Our target was a bacterial protein containing a polymerase beta nucleotidyltransferase domain. The site on it centred on the exposed face of a helix, where greasy side chains sat among polar ones. Beside that face lay a short, proline-containing stretch and a strand carrying both negative and positive charge.

The target's sequence was: MSRLPIEKVNQLVGLVKNILSSFPEVGFAYLYGSARSARKGQTGLPLPRDIDVAVYVKEGDPVRLELALQMEFHKLTGLPPEVLDVRSLNGAPLSVVIEIVMQGELLLCREMDAHAEFVEEVANKYRQLRGLIEVAYA

We started from this 67-residue minibinder: MDLKEKRKKFIEKYKDMDPEKVLEEVLKKLPPDSAKARLVKKFFKKYITPENYERLIFNFFELLVNN

Modelled complex:
């Protein structure tokens, strides 16, 4: 797949925000990965080939939601559906969730209190993990 | 035959079948390199486990009959 120039990244992220907002099953969502790094203005890194999005699923089947989002993206853009890569935050490994919450860009949030609780829980688990690592390597 | 009955027959036909053969049969129904074919391959690779199998073939059925 072709590299996406930053102007295209910004255009596609705007479209992805709109797509996410049309799916009520999405509680909140983050942009992460190389597209996030590009939007932060990091230099010296390759431009992204895709848009990575992590979603917190309020209800329903996460696999169905991921498939539906990628198909809707394809319908609206004509691009290969894998240019938008969606993963669920529900049940993702803790290390992945920590990276996304700490480094990602929040794209949509329908549930402010639930999102705040999620971030706090992730932060607490991160502090516990870091403390264990420091003790083991002390 | 209505959509619910077609879905039930599709799932019953494939749920106990070898997953790789199910993938092959689903892909035969789709144009090569189509958006649907690309997603079927990706989701099979990403989600194929014994506990997800019935849900996965249900999602493939929905993809084949919608749009």
């Amino acid at each position: 797949m072709s590299r996406l120039p930053i102007e295209k990244v910004n255009q596609l992220v705007g479209l992805v925000k709109n797509i996410l907002s049309s799916f009520p099953e999405v509680g909140f969502a983050y942009l992460y990965g190389s597209a996030r790094s590009a939007r932060k203005g990091q230099t010296g890194l390759p431009l992204p080939r895709d848009i990575d999005v992590a979603v917190y699923v309020k209800e329903g089947d996460p696999v169905r939601l991921e498939l539906a989002l990628q198909m809707e993206f394809h319908k609206l853009t004509g691009l290969p559906p894998e240019v938008l890569d969606v993963r669920s935050l529900n049940g993702a490994p803790l290390s992945v969730v920590i990276e996304i919450v700490m480094q990602g860009e929040l794209l949509l949030c329908r549930e402010m209190d639930a999102h705040a609780e999620f971030v706090e829980e992730v932060a607490n688990k991160y502090r516990q993990l870091r403390g264990l690592i420091e003790v083991a390597y002390a | 035959m209505d959509l619910k009955e077609k879905r039930k027959k599709f799932i019953e036909k494939y749920k106990d079948m070898d997953p790789e053969k199910v993938l092959e049969e689903v892909l035969k129904k789709l144009p090569p390199d189509s958006a649907k074919a690309r997603l079927v391959k990706k989701f099979f690779k990403k989600y194929i486990t014994p506990e997800n199998y019935e849900r996965l073939i249900f999602n493939f059925f929905e993809l084949l009959v919608n749009n």

Every structure and every change in binding you will meet here was computed from modelled interfaces, and none was measured.

At the outset, the binder's third helix supplied most of the interface. Its Ala35, Leu39 and Phe43 lay along the target's helix, while its Arg38, Lys42 and Lys46 paired with the target's Glu82, Asp85 and Glu66, respectively. From the fourth helix, binder residues Arg55 and Asn59 met the target's Asp61. Each candidate carried a single swap and was compared with the current lead, which at first was this starting design.

## Candidate 1: K46M

What K46M did to predicted binding, relative to the current lead, was essentially nothing. Lys46, on the binder's third helix, had formed a salt bridge with the target's Glu66 and a hydrogen bond to the backbone of Val86. Methionine, similarly long but uncharged, only grazed Glu66. Meanwhile, the binder's Lys42 gained a hydrogen bond to the target's Gln70, which may have offset the loss. We kept the starting design.

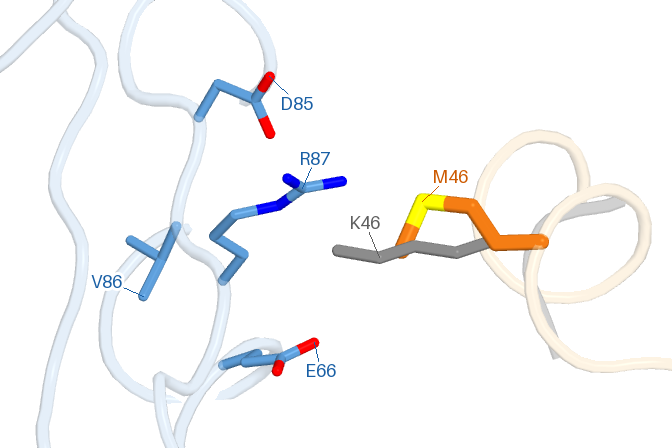
K46M is shown near target residues Glu66, Asp85, Val86 and Arg87, with the old side chain in gray, the new one in orange and the target's residues in blue. These views use one predicted model apiece and draw its polar contacts as dashes; the text follows the consensus of the predictions, so the two can differ.

## Candidate 2: L39Q

Per the model, binding after L39Q moved downward. The binder's Leu39 had sat in the middle of the interface, against the target's Leu67, Gln70, Met71 and Pro81. The variant could not be placed reliably, so we had no new contacts to inspect. A plausible reading is that glutamine's amide was costly to bury in such greasy surroundings. Leucine stayed.

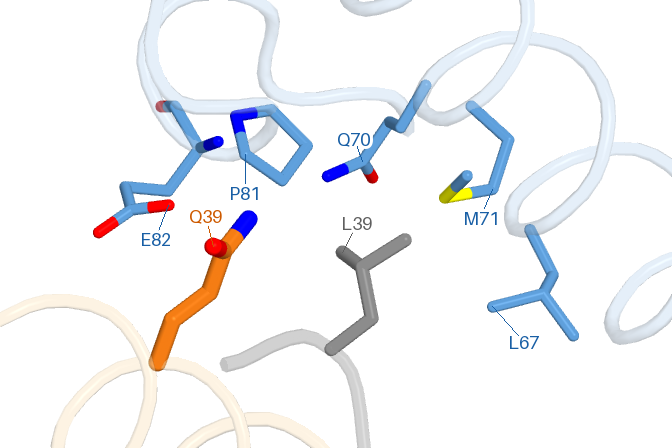
L39Q is laid onto the earlier design's pose, beside target residues Leu67, Gln70, Met71, Pro81 and Glu82.

## Candidate 3: A35V

In this model, A35V appeared to leave the binder worse at binding the target. Ala35, a turn before Leu39 on the same helix, had nestled against the target's Met71, His74 and Pro81. With valine there, the model settled on no convincing arrangement. The space may have fitted a methyl group and little more, and we retained alanine.

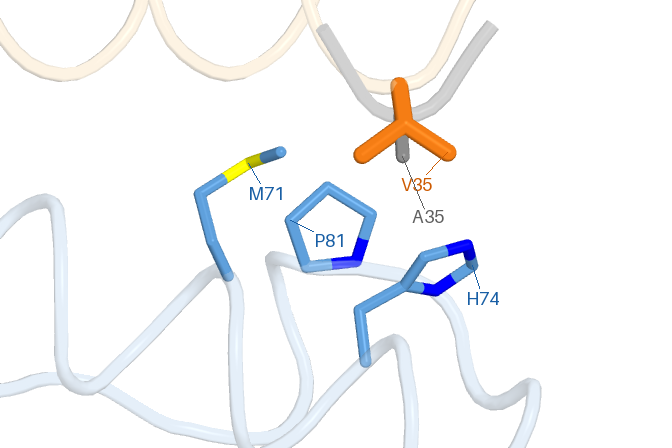
A35V is shown with target residues Met71, His74 and Pro81.

## Candidate 4: F43E

The effect of F43E on predicted binding was to reduce it. The binder's Phe43 had rested on the target's Val63, Glu66 and Leu67, and the glutamate variant's position on the target was uncertain. The swap would have brought a negative charge up to greasy side chains and to the already negative Glu66, a likely mismatch on both fronts. We set it aside.

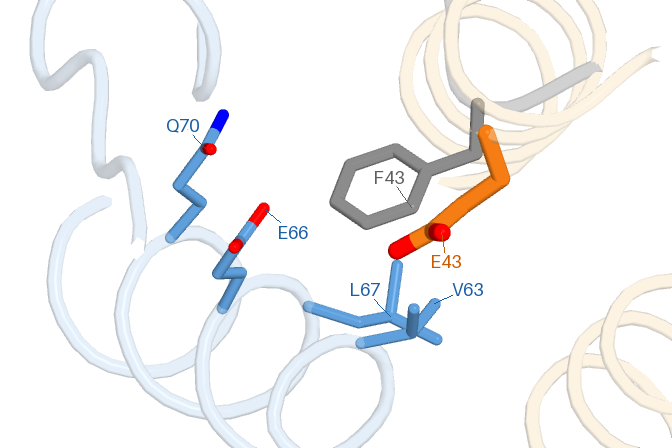
F43E is laid onto the earlier design's pose, beside target residues Val63, Glu66, Leu67 and Gln70.

## Candidate 5: N59Q

After N59Q, modelled binding went down. Asn59, on the binder's fourth helix, had hydrogen-bonded to the target's Asp61 while lying against Arg64 and Leu67. Glutamine offered the same amide on an arm one carbon longer, yet gave no trustworthy complex. That suggested reach mattered here as well as chemistry. The current lead was unchanged.

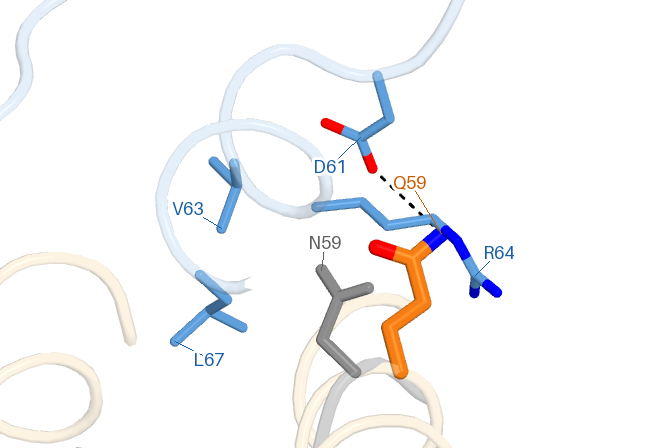
N59Q is shown with target residues Asp61, Val63, Arg64 and Leu67.

## Candidate 6: K46I

K46I appeared, in the model, to make the binder worse at holding the target. Isoleucine could supply neither the binder lysine's salt bridge to the target's Glu66 nor its hydrogen bond to Val86, and no dependable pose emerged. But remember that methionine had also lacked the charge and was tolerated. The trouble was therefore more likely isoleucine's short, branched shape, which also suits a helix less well. We did not keep it.

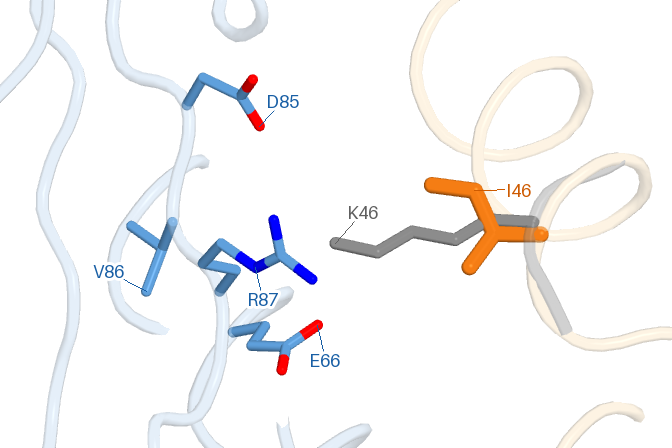
K46I is shown with target residues Glu66, Asp85, Val86 and Arg87.

## Candidate 7: L39I

What L39I did to computed binding was lower it. The binder's leucine had fitted among the target's Leu67, Gln70, Met71 and Pro81, whereas the isoleucine variant could not be docked with confidence. These side chains are equally large and about equally greasy, but isoleucine branches closer to the backbone. Taken with L39Q, this suggested that the spot was particular about shape as well as polarity. Leucine stayed again.

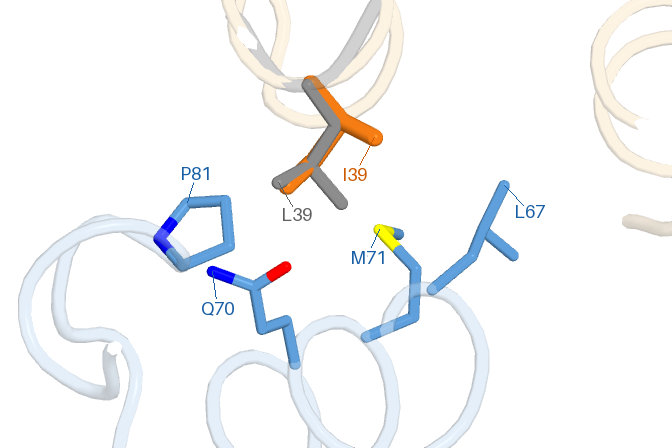
L39I is shown with target residues Leu67, Gln70, Met71 and Pro81.

## Candidate 8: Y47N

According to the model, Y47N moved binding downward. Tyr47, late in the binder's third helix, had leaned on the target's Val63 and Glu66 and hydrogen-bonded to that glutamate. The variant's placement was unresolved. Asparagine can make hydrogen bonds too, but it probably lacked both the reach and the broad ring surface to do tyrosine's job, so we kept tyrosine.

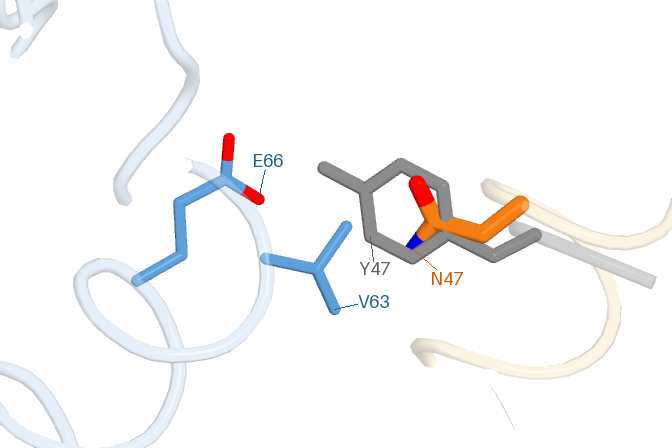
Y47N is shown with target residues Val63 and Glu66.

## Candidate 9: K46R

In this model, K46R appeared to leave the binder better at binding the target. Arginine preserved lysine's salt bridge to the target's Glu66 and hydrogen bond to the Val86 backbone, and added a salt bridge to Asp85. It also lay against the target's Arg87, despite their like charges. Its broad guanidinium group could apparently serve the acids of helix and strand together.

Elsewhere, the binder's Arg38 picked up the target's Pro81, and its Lys42 and Phe43 both reached Gln70, while its Leu63 lost touch with Met71. This candidate became the current lead.

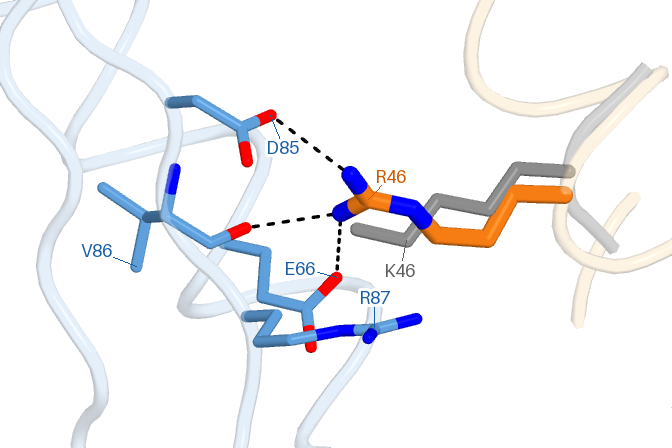
K46R is shown with target residues Glu66, Asp85, Val86 and Arg87.

## Candidate 10: L56I

What L56I did to predicted binding, relative to the new lead, was reduce it sharply. Leu56, on the binder's fourth helix, had made no lasting contact with the target, and isoleucine merely brushed the target's Val63. The losses came elsewhere: the binder's Leu39 came off the target's Leu67, and Arg46 lost its salt bridge to Glu66. I would infer that Leu56 helped position the binding helices, and that altering its shape shifted them. We discarded the swap.

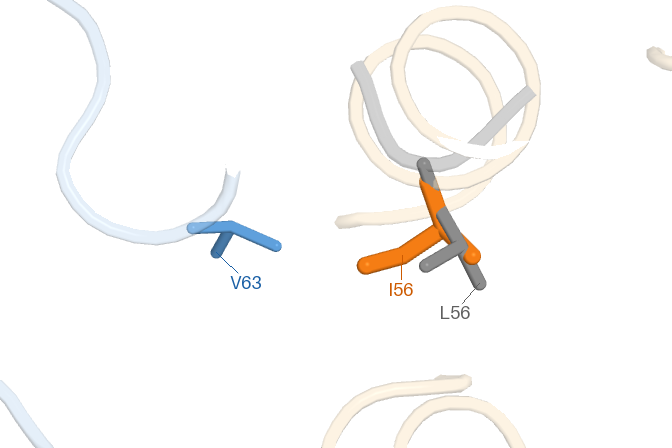
L56I is shown with target residue Val63.

## Candidate 11: N59Q

Per the model, binding after N59Q, now on the Arg46 background, moved steeply downward. In the current lead, the binder's Asn59 hydrogen-bonded to the target's Asp61 and fitted against Val63, Arg64 and Leu67. Glutamine once more left the complex ill defined. Seeing this on a second background strengthened the idea that the longer amide did not fit, and asparagine remained.

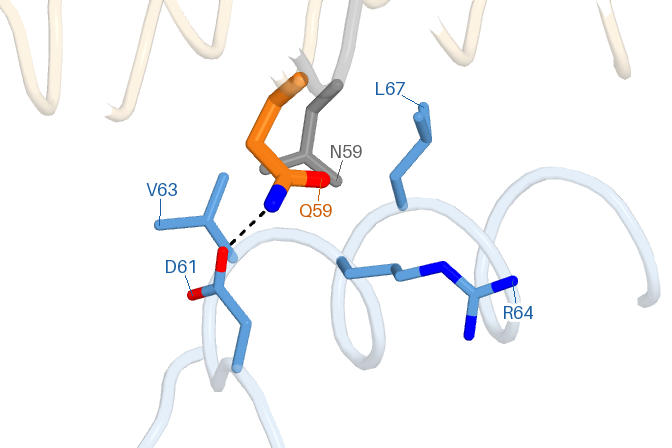
N59Q is shown on the Arg46 design, with target residues Asp61, Val63, Arg64 and Leu67.

## Candidate 12: K42Y

In the model, K42Y seemed to leave the binder less able to bind. Lys42, on the binder's third helix, had made a salt bridge with the target's Asp85 and a hydrogen bond to Gln70. Tyrosine instead hydrogen-bonded to Asp85 and rested on Glu82.

The binder's Arg38 gained contact with the target's Pro80, but packing was lost between binder Lys36 and target Met71, Tyr47 and Glu66, and Asn59 and Arg64. A rigid, neutral ring was probably a poor substitute for a flexible positive charge among these acids. We stayed with lysine.

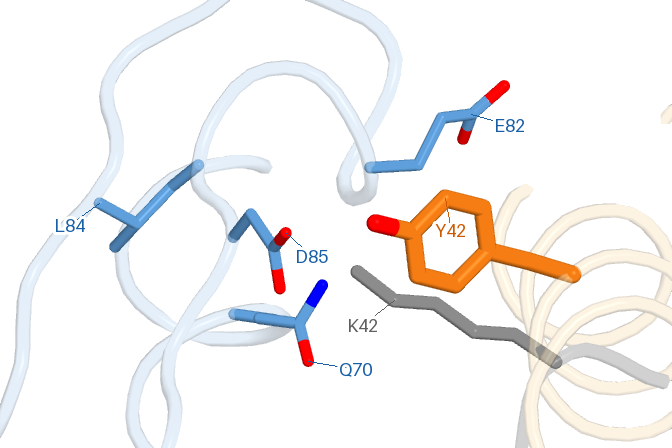
K42Y is shown with target residues Gln70, Glu82, Leu84 and Asp85.

## Candidate 13: E62D

What E62D did to expected binding was weaken it. Glu62, on the binder's fourth helix, had no persistent partner on the target, whereas aspartate formed a salt bridge with the target's Arg64. So the contacts did not explain the result. Aspartate's poorer fit to helices may have contributed, but in any case a new salt bridge was no guarantee of progress. Glutamate was retained.

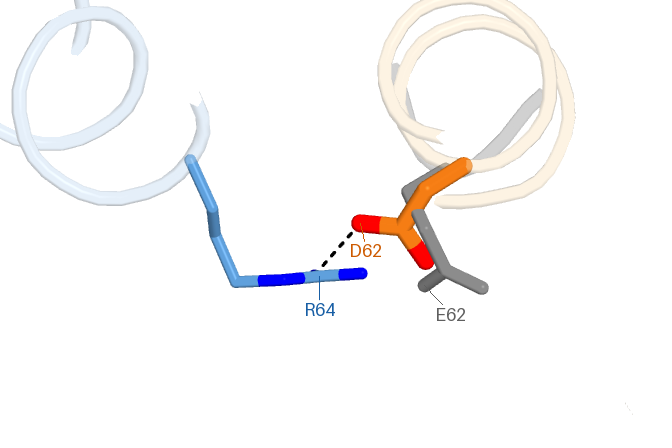
E62D is shown with target residue Arg64.

## Candidate 14: F43A

Per the model, F43A moved binding upward. The binder's phenylalanine had spread over the target's Val63, Glu66, Leu67 and Gln70, while alanine touched only Leu67. However, the binder's Lys42 now lay against Gln70 and hydrogen-bonded to the backbone of the target's Val86.

Removing the ring may have let the helix settle more comfortably. It also put F43E in perspective: the likely problem there had been the glutamate introduced, since the ring itself proved dispensable. We carried Ala43 forward alongside Arg46.

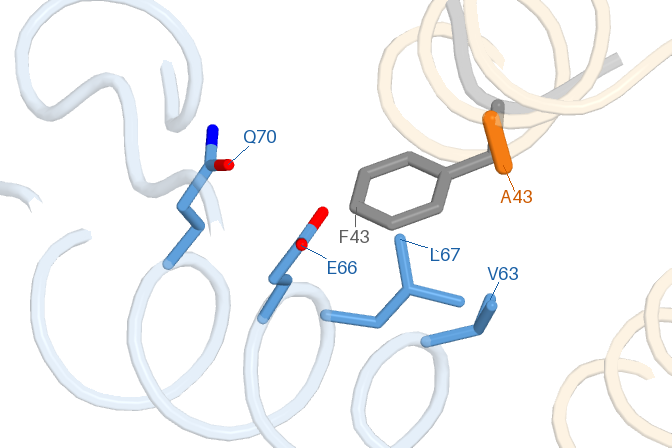
F43A is shown with target residues Val63, Glu66, Leu67 and Gln70.

## Candidate 15: K28S

In this model, K28S appeared to make the binder worse at binding the target. The position lay on the binder's second helix, and neither lysine nor serine engaged the target consistently, so the contacts offered no explanation. Serine might have destabilized the helix, or the lost positive charge might have mattered at a distance. We left Lys28 in place.

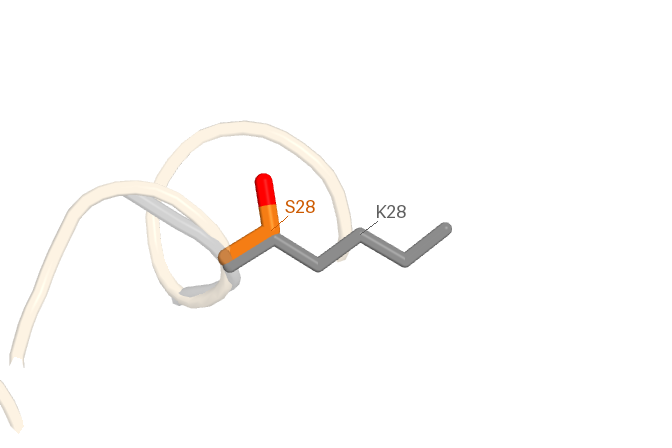
K28S is shown with no target residue near enough to be drawn.

## Candidate 16: F58R

What F58R did to predicted binding was improve it. Phe58, on the binder's fourth helix, had only skimmed the target's Asp61, and arginine formed a salt bridge with it. A greasy ring beside a carboxylate had given way to a complementary charge, which plausibly accounted for the gain. This candidate, carrying F43A/K46R/F58R, became the current lead.

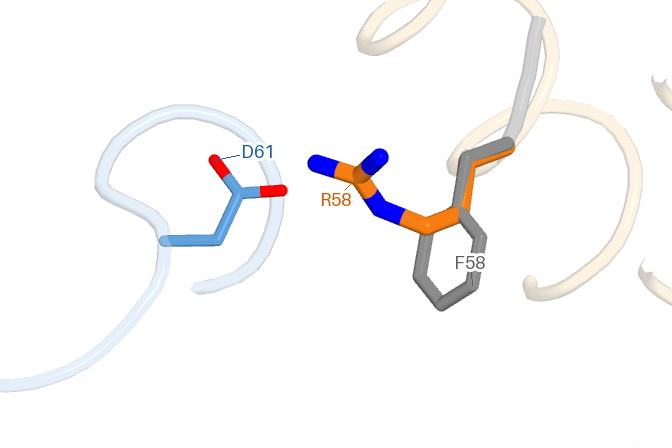
F58R is shown with target residue Asp61.

## Candidate 17: A35V

Modelled binding after A35V, on this newer lead, fell a long way. The binder's alanine had touched the target's Met71, His74 and Pro81. Valine held on to His74 and Pro81 but lost Met71, and farther along the helix both Leu39 and Ala43 lost the target's Leu67. The extra bulk seemed to prop the helix away from the surface, consistent with the earlier valine result. We kept alanine.

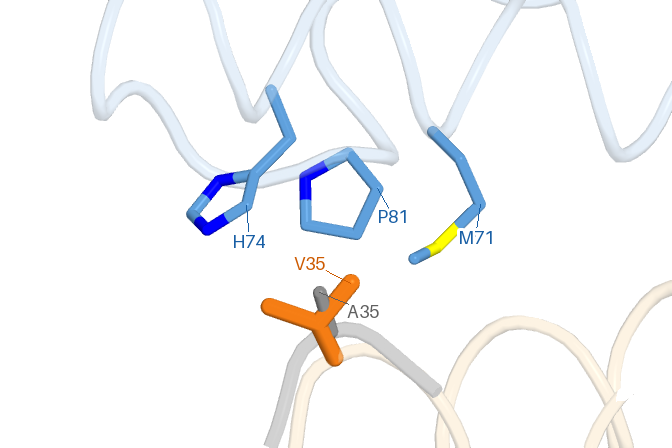
A35V is shown on the F43A/K46R/F58R design, with target residues Met71, His74 and Pro81.

## What the target favored

The best design overall was F43A/K46R/F58R. It was predicted to bind far better than the starting design, and its interface was modelled with confidence.

Its sequence was: MDLKEKRKKFIEKYKDMDPEKVLEEVLKKLPPDSAKARLVKKAFKRYITPENYERLIRNFFELLVNN

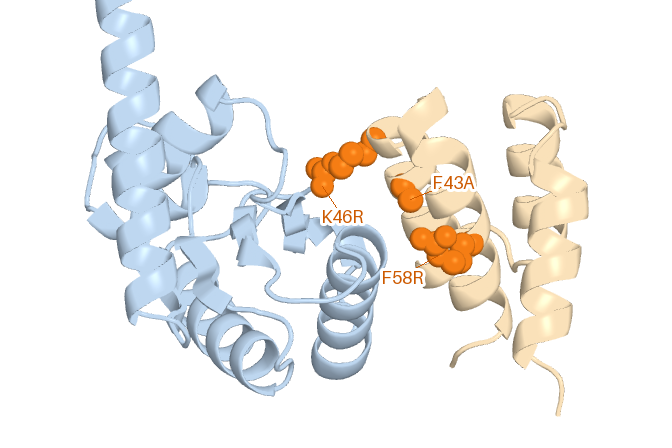
The whole final complex is shown with the target in pale blue, the binder in pale orange and the side chains that differ from the start as orange spheres.

So what should you take away? At the centre, the predictions favored a close, nonpolar fit to the target's Leu67, Met71 and Pro81, with leucine at binder position 39 flanked by small alanines at 35 and 43.

Around that centre, they favored long, positive side chains facing the target's acids. The binder's Lys42 and Arg46 both ended up bridging Glu66 and Asp85 and bonding to the Val86 backbone, while its Arg58 joined Arg55 at Asp61. Binder Arg38 paired with Glu82 throughout, although neither it nor Arg55 was varied. The model also preferred tyrosine at binder position 47, against the target's Val63 and Glu66, and the short amide of asparagine at 59, beside Asp61.

The predictions argued against branching next to the backbone at binder positions 35, 39, 46 and 56, against glutamine at 39 or 59, and against an acid at 43 or tyrosine at 42. They also favored leaving the binder's Lys28, Leu56 and Glu62 alone, even though none had a steady contact with the target.